Scientist: The target is a GrlR family regulatory protein from Achromobacter: MLNGLWHLVFQVPGDHGGGAVVIDGGKALGGDAACTYIGKITEQDGEVSGELAIRYVNRAFPPLIPQLPNYTVVVIGRLDGKSLKLVGTLPGVPGAPEISITGTKHTDL

The starting binder is: MIEKYVNAFDTLEDAELFLSFVKKNVEVVEWSIEILEGKDEDGDPAEFVRVTFYANIDRRKKQ

Folding the sequences together gives this model.
């Protein structure tokens, strides 16, 4: 089930970052210490697709992708139980790396 | 296990909505919301909102 609180790890060549995202009814809202993430993520038959708008809001922390403070990540991948494995791409950004995204769903006690 | 999370938002409305959804999904043992002044990409003053929360998360040995 896609709805819930997810701990996400984002990886690009030579770097990584992490954040928390709540997904509810196809809406995604969250971020990390530097950026907010807002968008849509949906699932059908284990296939996940969506997009996240990334906005760099706290300049005391470096962004994952240098010189790119605001961008959209288009995601596609798979949901398997409490695990997400996604690949993110940045449309309209020449030379941008693919972002490997892995997620773990948090549960209450 | 208690984990600390720090999340930055453009608006208080988004920060409060995020935290409300977090509380529905995990046990939150402590939290704060702070409106802070930073700088935008041009160096001008800009507000942002910082949510800090501590969540008691599920451990893998329970699975």
């Amino acid at each position: 089930m896609l709805n819930g609180l997810w701990h996400l790890v984002f990886q690009v060549p030579g770097d990584h970052g992490g954040g928390a995202v709540v997904i509810d009814g196809g809406k995604a809202l969250g971020g990390d210490a530097a950026c907010t993430y807002i968008g849509k993520i949906t699932e059908q038959d284990g296939e996940v697709s969506g997009e996240l708008a990334i906005r760099y809001v706290n300049r005391a922390f470096p962004p994952l992708i240098p010189q790119l403070p605001n961008y959209t990540v288009v995601v596609i991948g798979r949901l398997d139980g409490k695990s997400l494995k996604l690949v993110g791409t940045l449309p309209g950004v020449p030379g941008a790396p693919e972002i490997s995204i892995t997620g773990t769903k948090h549960t209450d006690l | 296990m208690i984990e600390k999370y720090v999340n930055a938002f453009d608006t208080l409305e988004d920060a409060e909505l995020f935290l409300s959804f977090v509380k529905k999904n995990v046990e939150v043992v402590e939290w704060s919301i702070e409106i802070l002044e930073g700088k935008d990409e041009d160096g001008d003053p800009a507000e942002f909102v910082r949510v800090t929360f501590y969540a008691n998360i599920d451990r893998r040995k329970k699975q």

Colleague: All structures and binding effects here are computed predictions, not laboratory measurements.

Scientist: The binder's loop residue Asp10 forms a salt bridge with the target's Arg55. Is glutamate in its place bad news for binding?

Colleague: No, it's predicted to be good news, and this becomes the parent sequence. The bridge persists, and the binder's Ala8 and Phe9 gain contact with the target's Thr36. The longer side chain may let the neighboring strand settle.

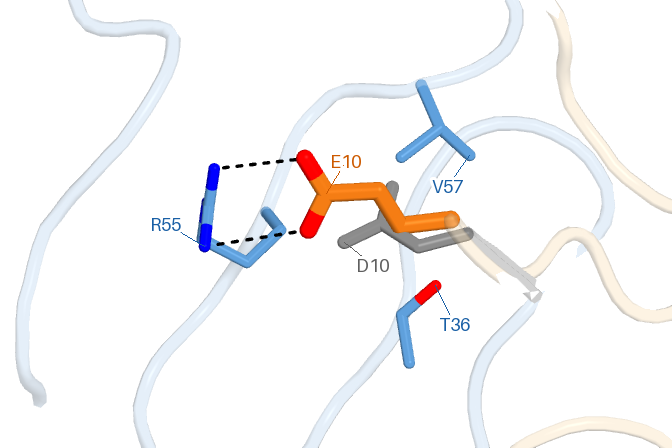
Glutamate (orange) in place of Asp10 (gray), with target Thr36, Arg55 and Val57 (blue). In every panel, a dashed line is a polar contact in that particular model; the description keeps to bonds found in a majority of the models.

Scientist: Asn7, in the binder's first strand, hydrogen-bonds to the backbone of target Gly31. With valine in its place, is binding tighter or looser?

Colleague: Tighter, by prediction, so it stays. Val7 packs against target Gly30 and Gly31. Valine suits strands, and probably covers the flat surface these glycines leave exposed.

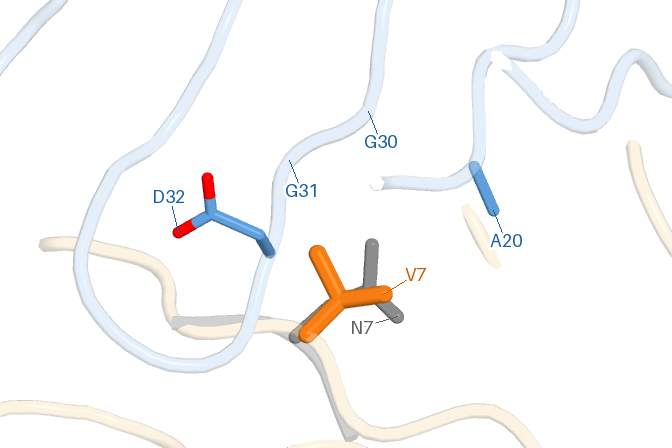
Valine in place of Asn7, with target Gly30 and Gly31.

Scientist: Take valine in place of helix residue Phe21, leucine in place of Val26 and valine in place of Lys39, both in loops. The originals touch the target's Val22, Leu5 and His106, and Arg59, respectively. Does the binder attach better?

Colleague: No, about as before in the prediction, so the parent stands. Val21 still meets target Val22, Leu26 trades His106 for Thr107, and Val39 packs on Arg59. Gains and losses may cancel.

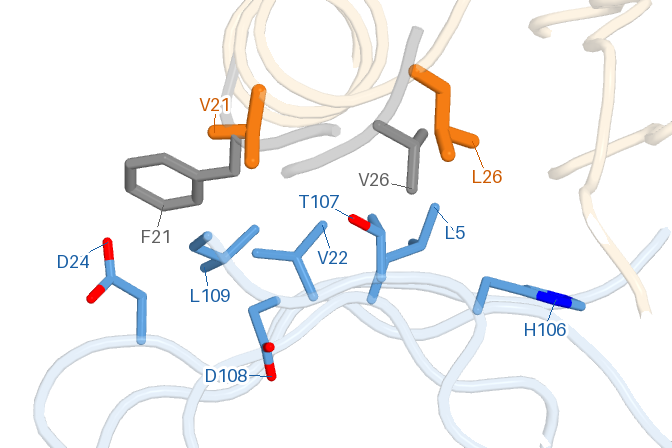
Leucine in place of Val26 and valine in place of Phe21, with target Leu5, Val22, His106 and Thr107.

Scientist: What about only valine in place of Lys39, which makes a backbone hydrogen bond to target Arg59? Stronger or weaker?

Colleague: Neither; predicted binding is comparable, and the mutation isn't kept. The bond survives, as backbone bonds can, and the added packing on Arg59 apparently offers little.

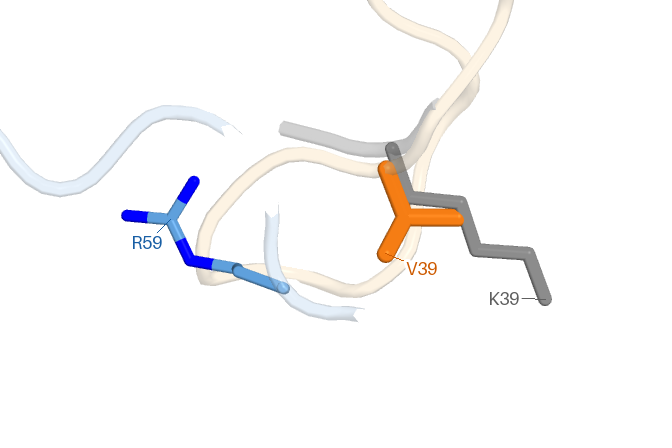
Valine in place of Lys39, with target Arg59.

Scientist: The binder's helix residue Phe18 rests on target Val22, Leu29 and Gly30. Does tryptophan in its place hold the target more firmly?

Colleague: No, far less firmly in the model, which finds no reliable placement for the binder. The larger ring probably doesn't fit there.

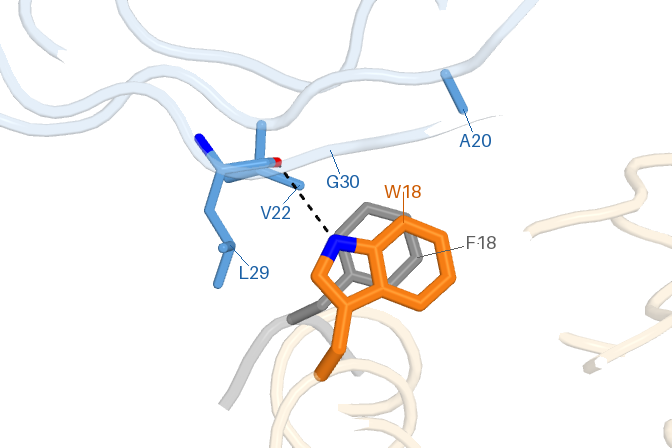
Tryptophan in place of Phe18, with target Val22, Leu29 and Gly30.

Scientist: Consider arginine in place of Ala8, valine in place of Phe21, methionine in place of Val22 and serine in place of Phe48. Ala8 hydrogen-bonds through its backbone to target Asp32 and Thr36; the others touch target Val22, Leu5 and Asn58. Is that bad news?

Colleague: Yes, very bad news for predicted binding, with no dependable complex. Arginine may crowd the paired strands, or serine may remove useful packing, but the effects can't be separated.

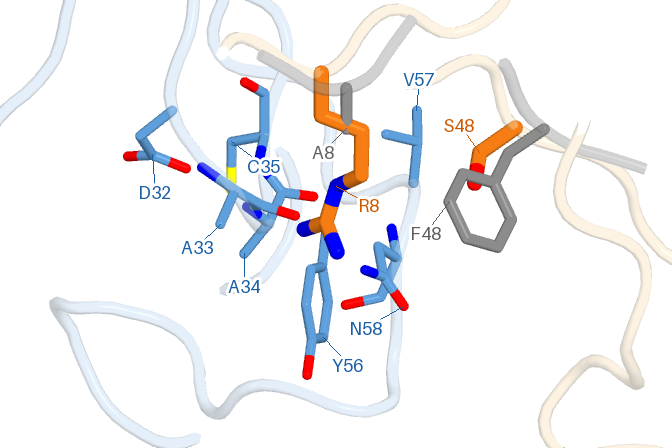
Arginine in place of Ala8 and serine in place of Phe48, overlaid on the parent's pose, with target Asp32 and Asn58.

Scientist: Suppose we put glutamine in place of Val7, leucine in place of Phe18 and aspartate in place of the binder's Arg59. The first two cover the target around Gly30; the arginine grazes target Asp108. Tighter or looser?

Colleague: Far looser, the prediction says, and the docking is uncertain. Disturbed packing around Gly30 or repulsion from Asp108 could contribute.

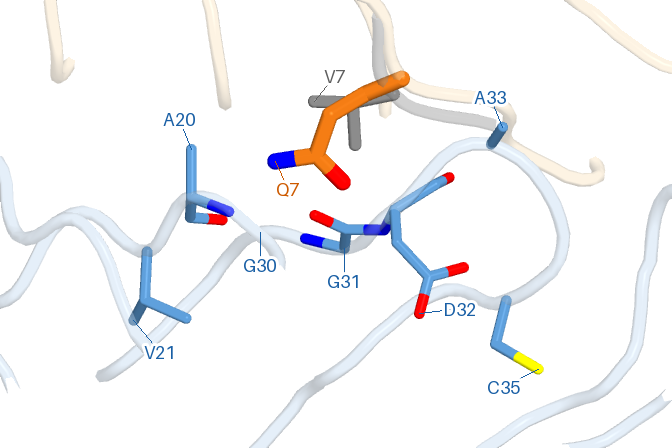
Glutamine in place of Val7, overlaid on the parent's pose, with target Gly30 and Gly31.

Scientist: The binder's loop residue Arg60 packs on target Leu109 and hydrogen-bonds to its backbone. Does valine in its place attach better?

Colleague: No, modelled attachment is about as before, so the parent stays. Val60 has no lasting target contact, suggesting those interactions are dispensable.

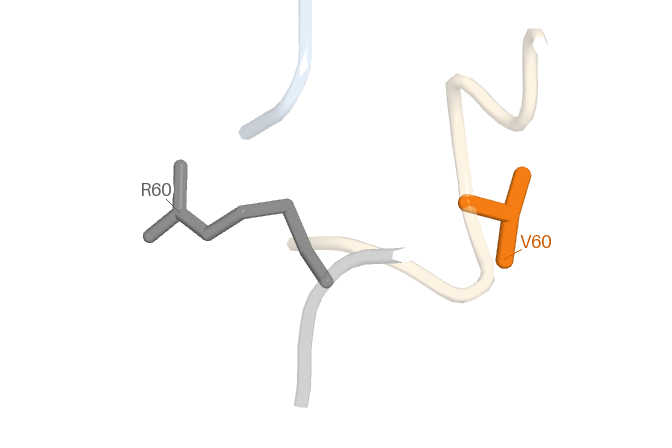
Valine in place of Arg60, with the old binder overlaid on the new pose and no target residue close enough to draw.

Scientist: Lys24, in the binder's helix, forms a salt bridge with target Asp24. Is a variant with leucine in its place stronger or weaker?

Colleague: Neither; it's predicted to be comparable, and isn't adopted. The bridge disappears and leucine finds no steady partner. Exposed salt bridges often add little, which may apply here.

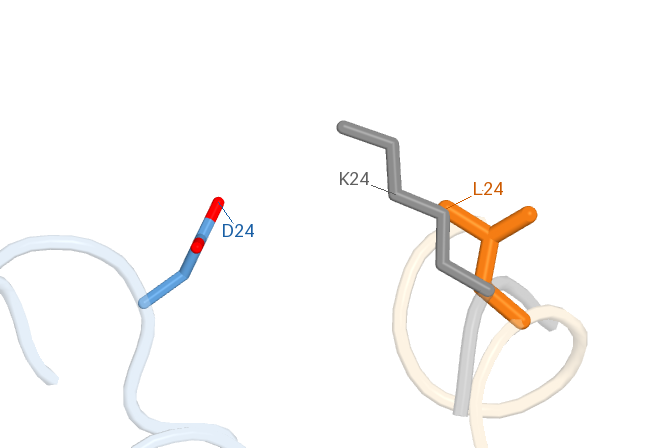
Leucine in place of Lys24, with target Asp24.

Scientist: Back to the binder's Ala8, whose backbone bonds to target Asp32 and Thr36. Does tryptophan in its place bind more firmly?

Colleague: No, far less firmly by computation, with no trustworthy binding arrangement. As with the arginine variant, bulk here plausibly obstructs strand pairing.

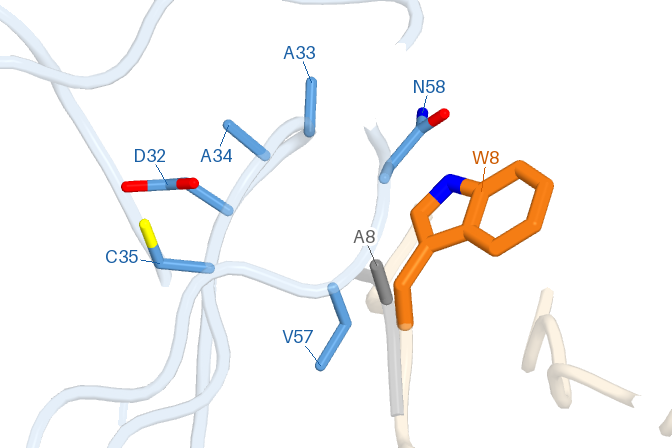
Tryptophan in place of Ala8, with target Asp32, Ala33 and Val57.

Scientist: Next come glutamate in place of Tyr5, valine in place of Phe21, leucine in place of Val26 and glutamine in place of Arg50. Strand residue Tyr5 touches target His7 and Ala20 and hydrogen-bonds to His106. Phe21 and Val26 touch target Val22, Leu5 and His106; Arg50 has no steady partner. Bad news?

Colleague: No, good news for predicted binding, and all four enter the parent. Glu5 hydrogen-bonds to both target histidines, Val21 keeps its contact, Leu26 adds Thr107, and Gln50 brushes Asn58. A carboxylate suits histidine donors, but no variant isolates its contribution.

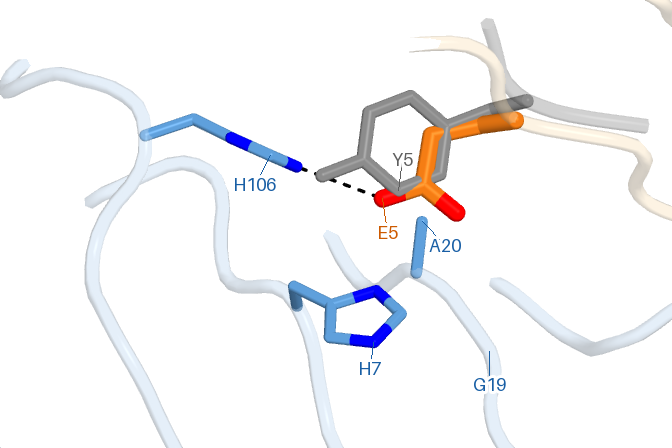
Glutamate in place of Tyr5, with target His7, Ala20 and His106.

Scientist: Now take isoleucine in place of Val7, lysine in place of Phe9, threonine in place of Val22 and valine in place of Leu26. The first pair covers the target's Leu29 to Gly31, and the second meets its Leu5. Tighter or looser?

Colleague: Much looser in the prediction, without a credible bound position. Lysine and threonine bring polarity to greasy contacts, a possible cause, though no single mutation can be blamed.

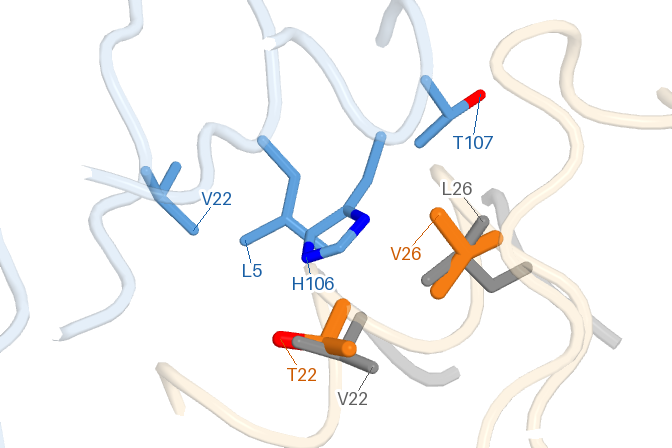
Valine in place of Leu26 and threonine in place of Val22, overlaid on the parent's pose, with target Leu5, Val22 and His106.

Scientist: How about leucine in place of Asp14, glutamine in place of both Phe18 and Asn25, and aspartate in place of Lys62? Along the helix, Asp14 touches target Leu29, Phe18 the hydrophobic patch around it, and Asn25 Thr107 and Leu109. Lys62 has no steady contact. Better attachment?

Colleague: No, predicted attachment is far worse, and the placement is unreliable. I suspect losing Phe18's ring, although the other mutations could matter.

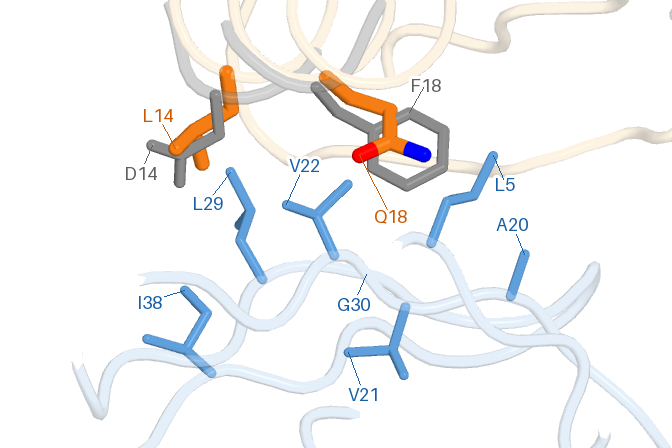
Glutamine in place of Phe18 and leucine in place of Asp14, overlaid on the parent's pose, with target Val22, Leu29 and Gly30.

Scientist: Consider tryptophan in place of Leu17, aspartate in place of Glu27 and valine in place of Lys39. Helix residue Leu17 packs on target Leu29, Glu27 has no stable contact, and Lys39 just reaches target Arg59. Stronger or weaker?

Colleague: Much stronger, as predicted, making this the parent. Trp17 spans target Val22 and Leu29, while Asp27 remains uninvolved. Val39 packs on target Tyr56, Val57 and Arg59, pairing backbones with Val57. Broader hydrophobic cover and a better-seated loop may both help. Val39 alone made little difference in an earlier parent, so the credit is unresolved.

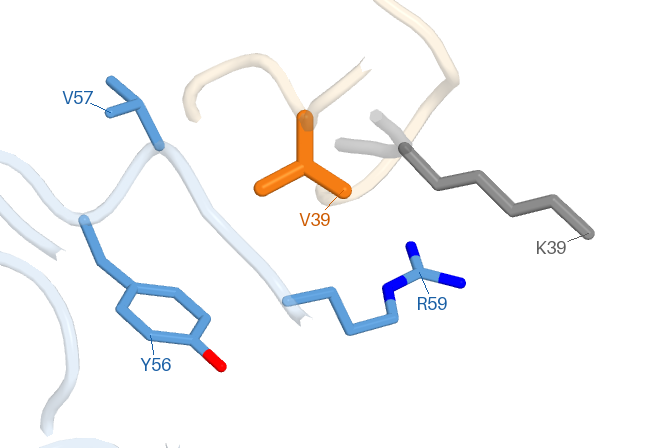
Valine in place of Lys39, with the old binder overlaid on the new pose, beside target Tyr56, Val57 and Arg59.

Scientist: Take lysine in place of Glu5, leucine in place of Phe9, alanine in place of Val39 and serine in place of Asp40. The originals contact the target's two histidines, Leu29 and Gly30, the Val57 loop and, faintly, Arg55, respectively. Is the hold firmer?

Colleague: No, the computed hold is far weaker. Leu9 and Ala39 keep their predecessors' partners, Ser40 loses touch, and Lys5 makes neither histidine hydrogen bond. That last loss is a plausible, unproven cause.

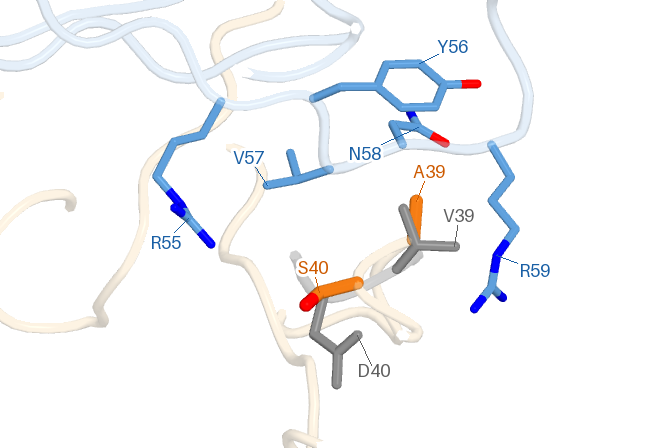
Alanine in place of Val39 and serine in place of Asp40, with target Arg55, Val57 and Arg59.

Scientist: The binder's loop residue Glu41 packs on target Arg55. Is arginine in its place bad news?

Colleague: No, neither good nor bad in the prediction, so the parent stands. Arg41 still packs on Arg55 despite their like charges; the contacts don't explain this tolerance.

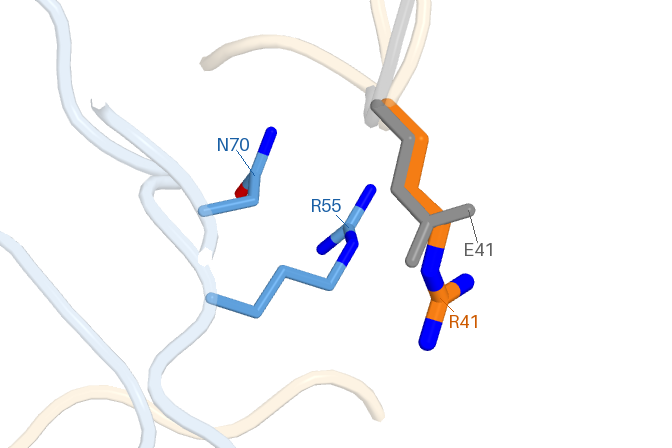
Arginine in place of Glu41, with target Arg55 and Asn70.

Scientist: Which design is best overall?

Colleague: The variant that introduces Trp17, predicted to bind far better than the start. It carries Glu5, Val7, Glu10, Trp17, Val21, Leu26, Asp27, Val39 and Gln50: MIEKEVVAFETLEDAEWFLSVVKKNLDVVEWSIEILEGVDEDGDPAEFVQVTFYANIDRRKKQ

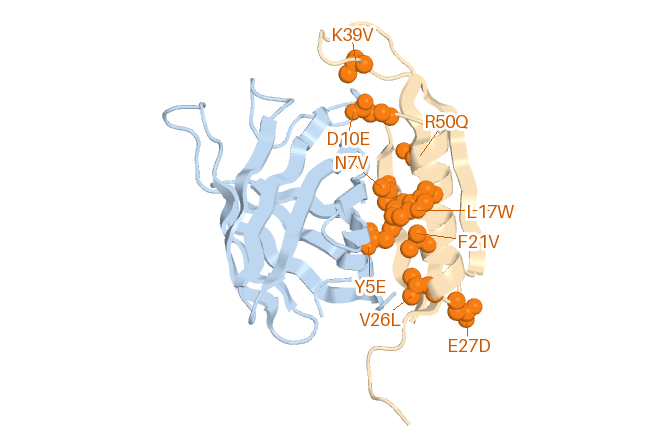
The final complex, with the target pale blue, the binder pale orange and side chains that differ from the start as orange spheres.

Scientist: What does this target want from a binder?

Colleague: The predictions favor a strand that pairs with target Asp32 and Ala33, with valine at binder position 7 and a small residue at 8. They favor hydrophobic cover of target Leu5, Val22, Leu29 and Gly30, supplied by the binder's Phe9, Trp17, Phe18, Val22 and Leu26. Around that, they favor Glu10 facing target Arg55 and, less certainly, Glu5 facing the histidines and Val39 against the Val57 loop.

Binder positions 24, 41 and 60 look tolerant. Avoid tryptophan at 8 or 18 and, on evidence from combined mutations only, lysine at 5 or polar replacements within the hydrophobic patch.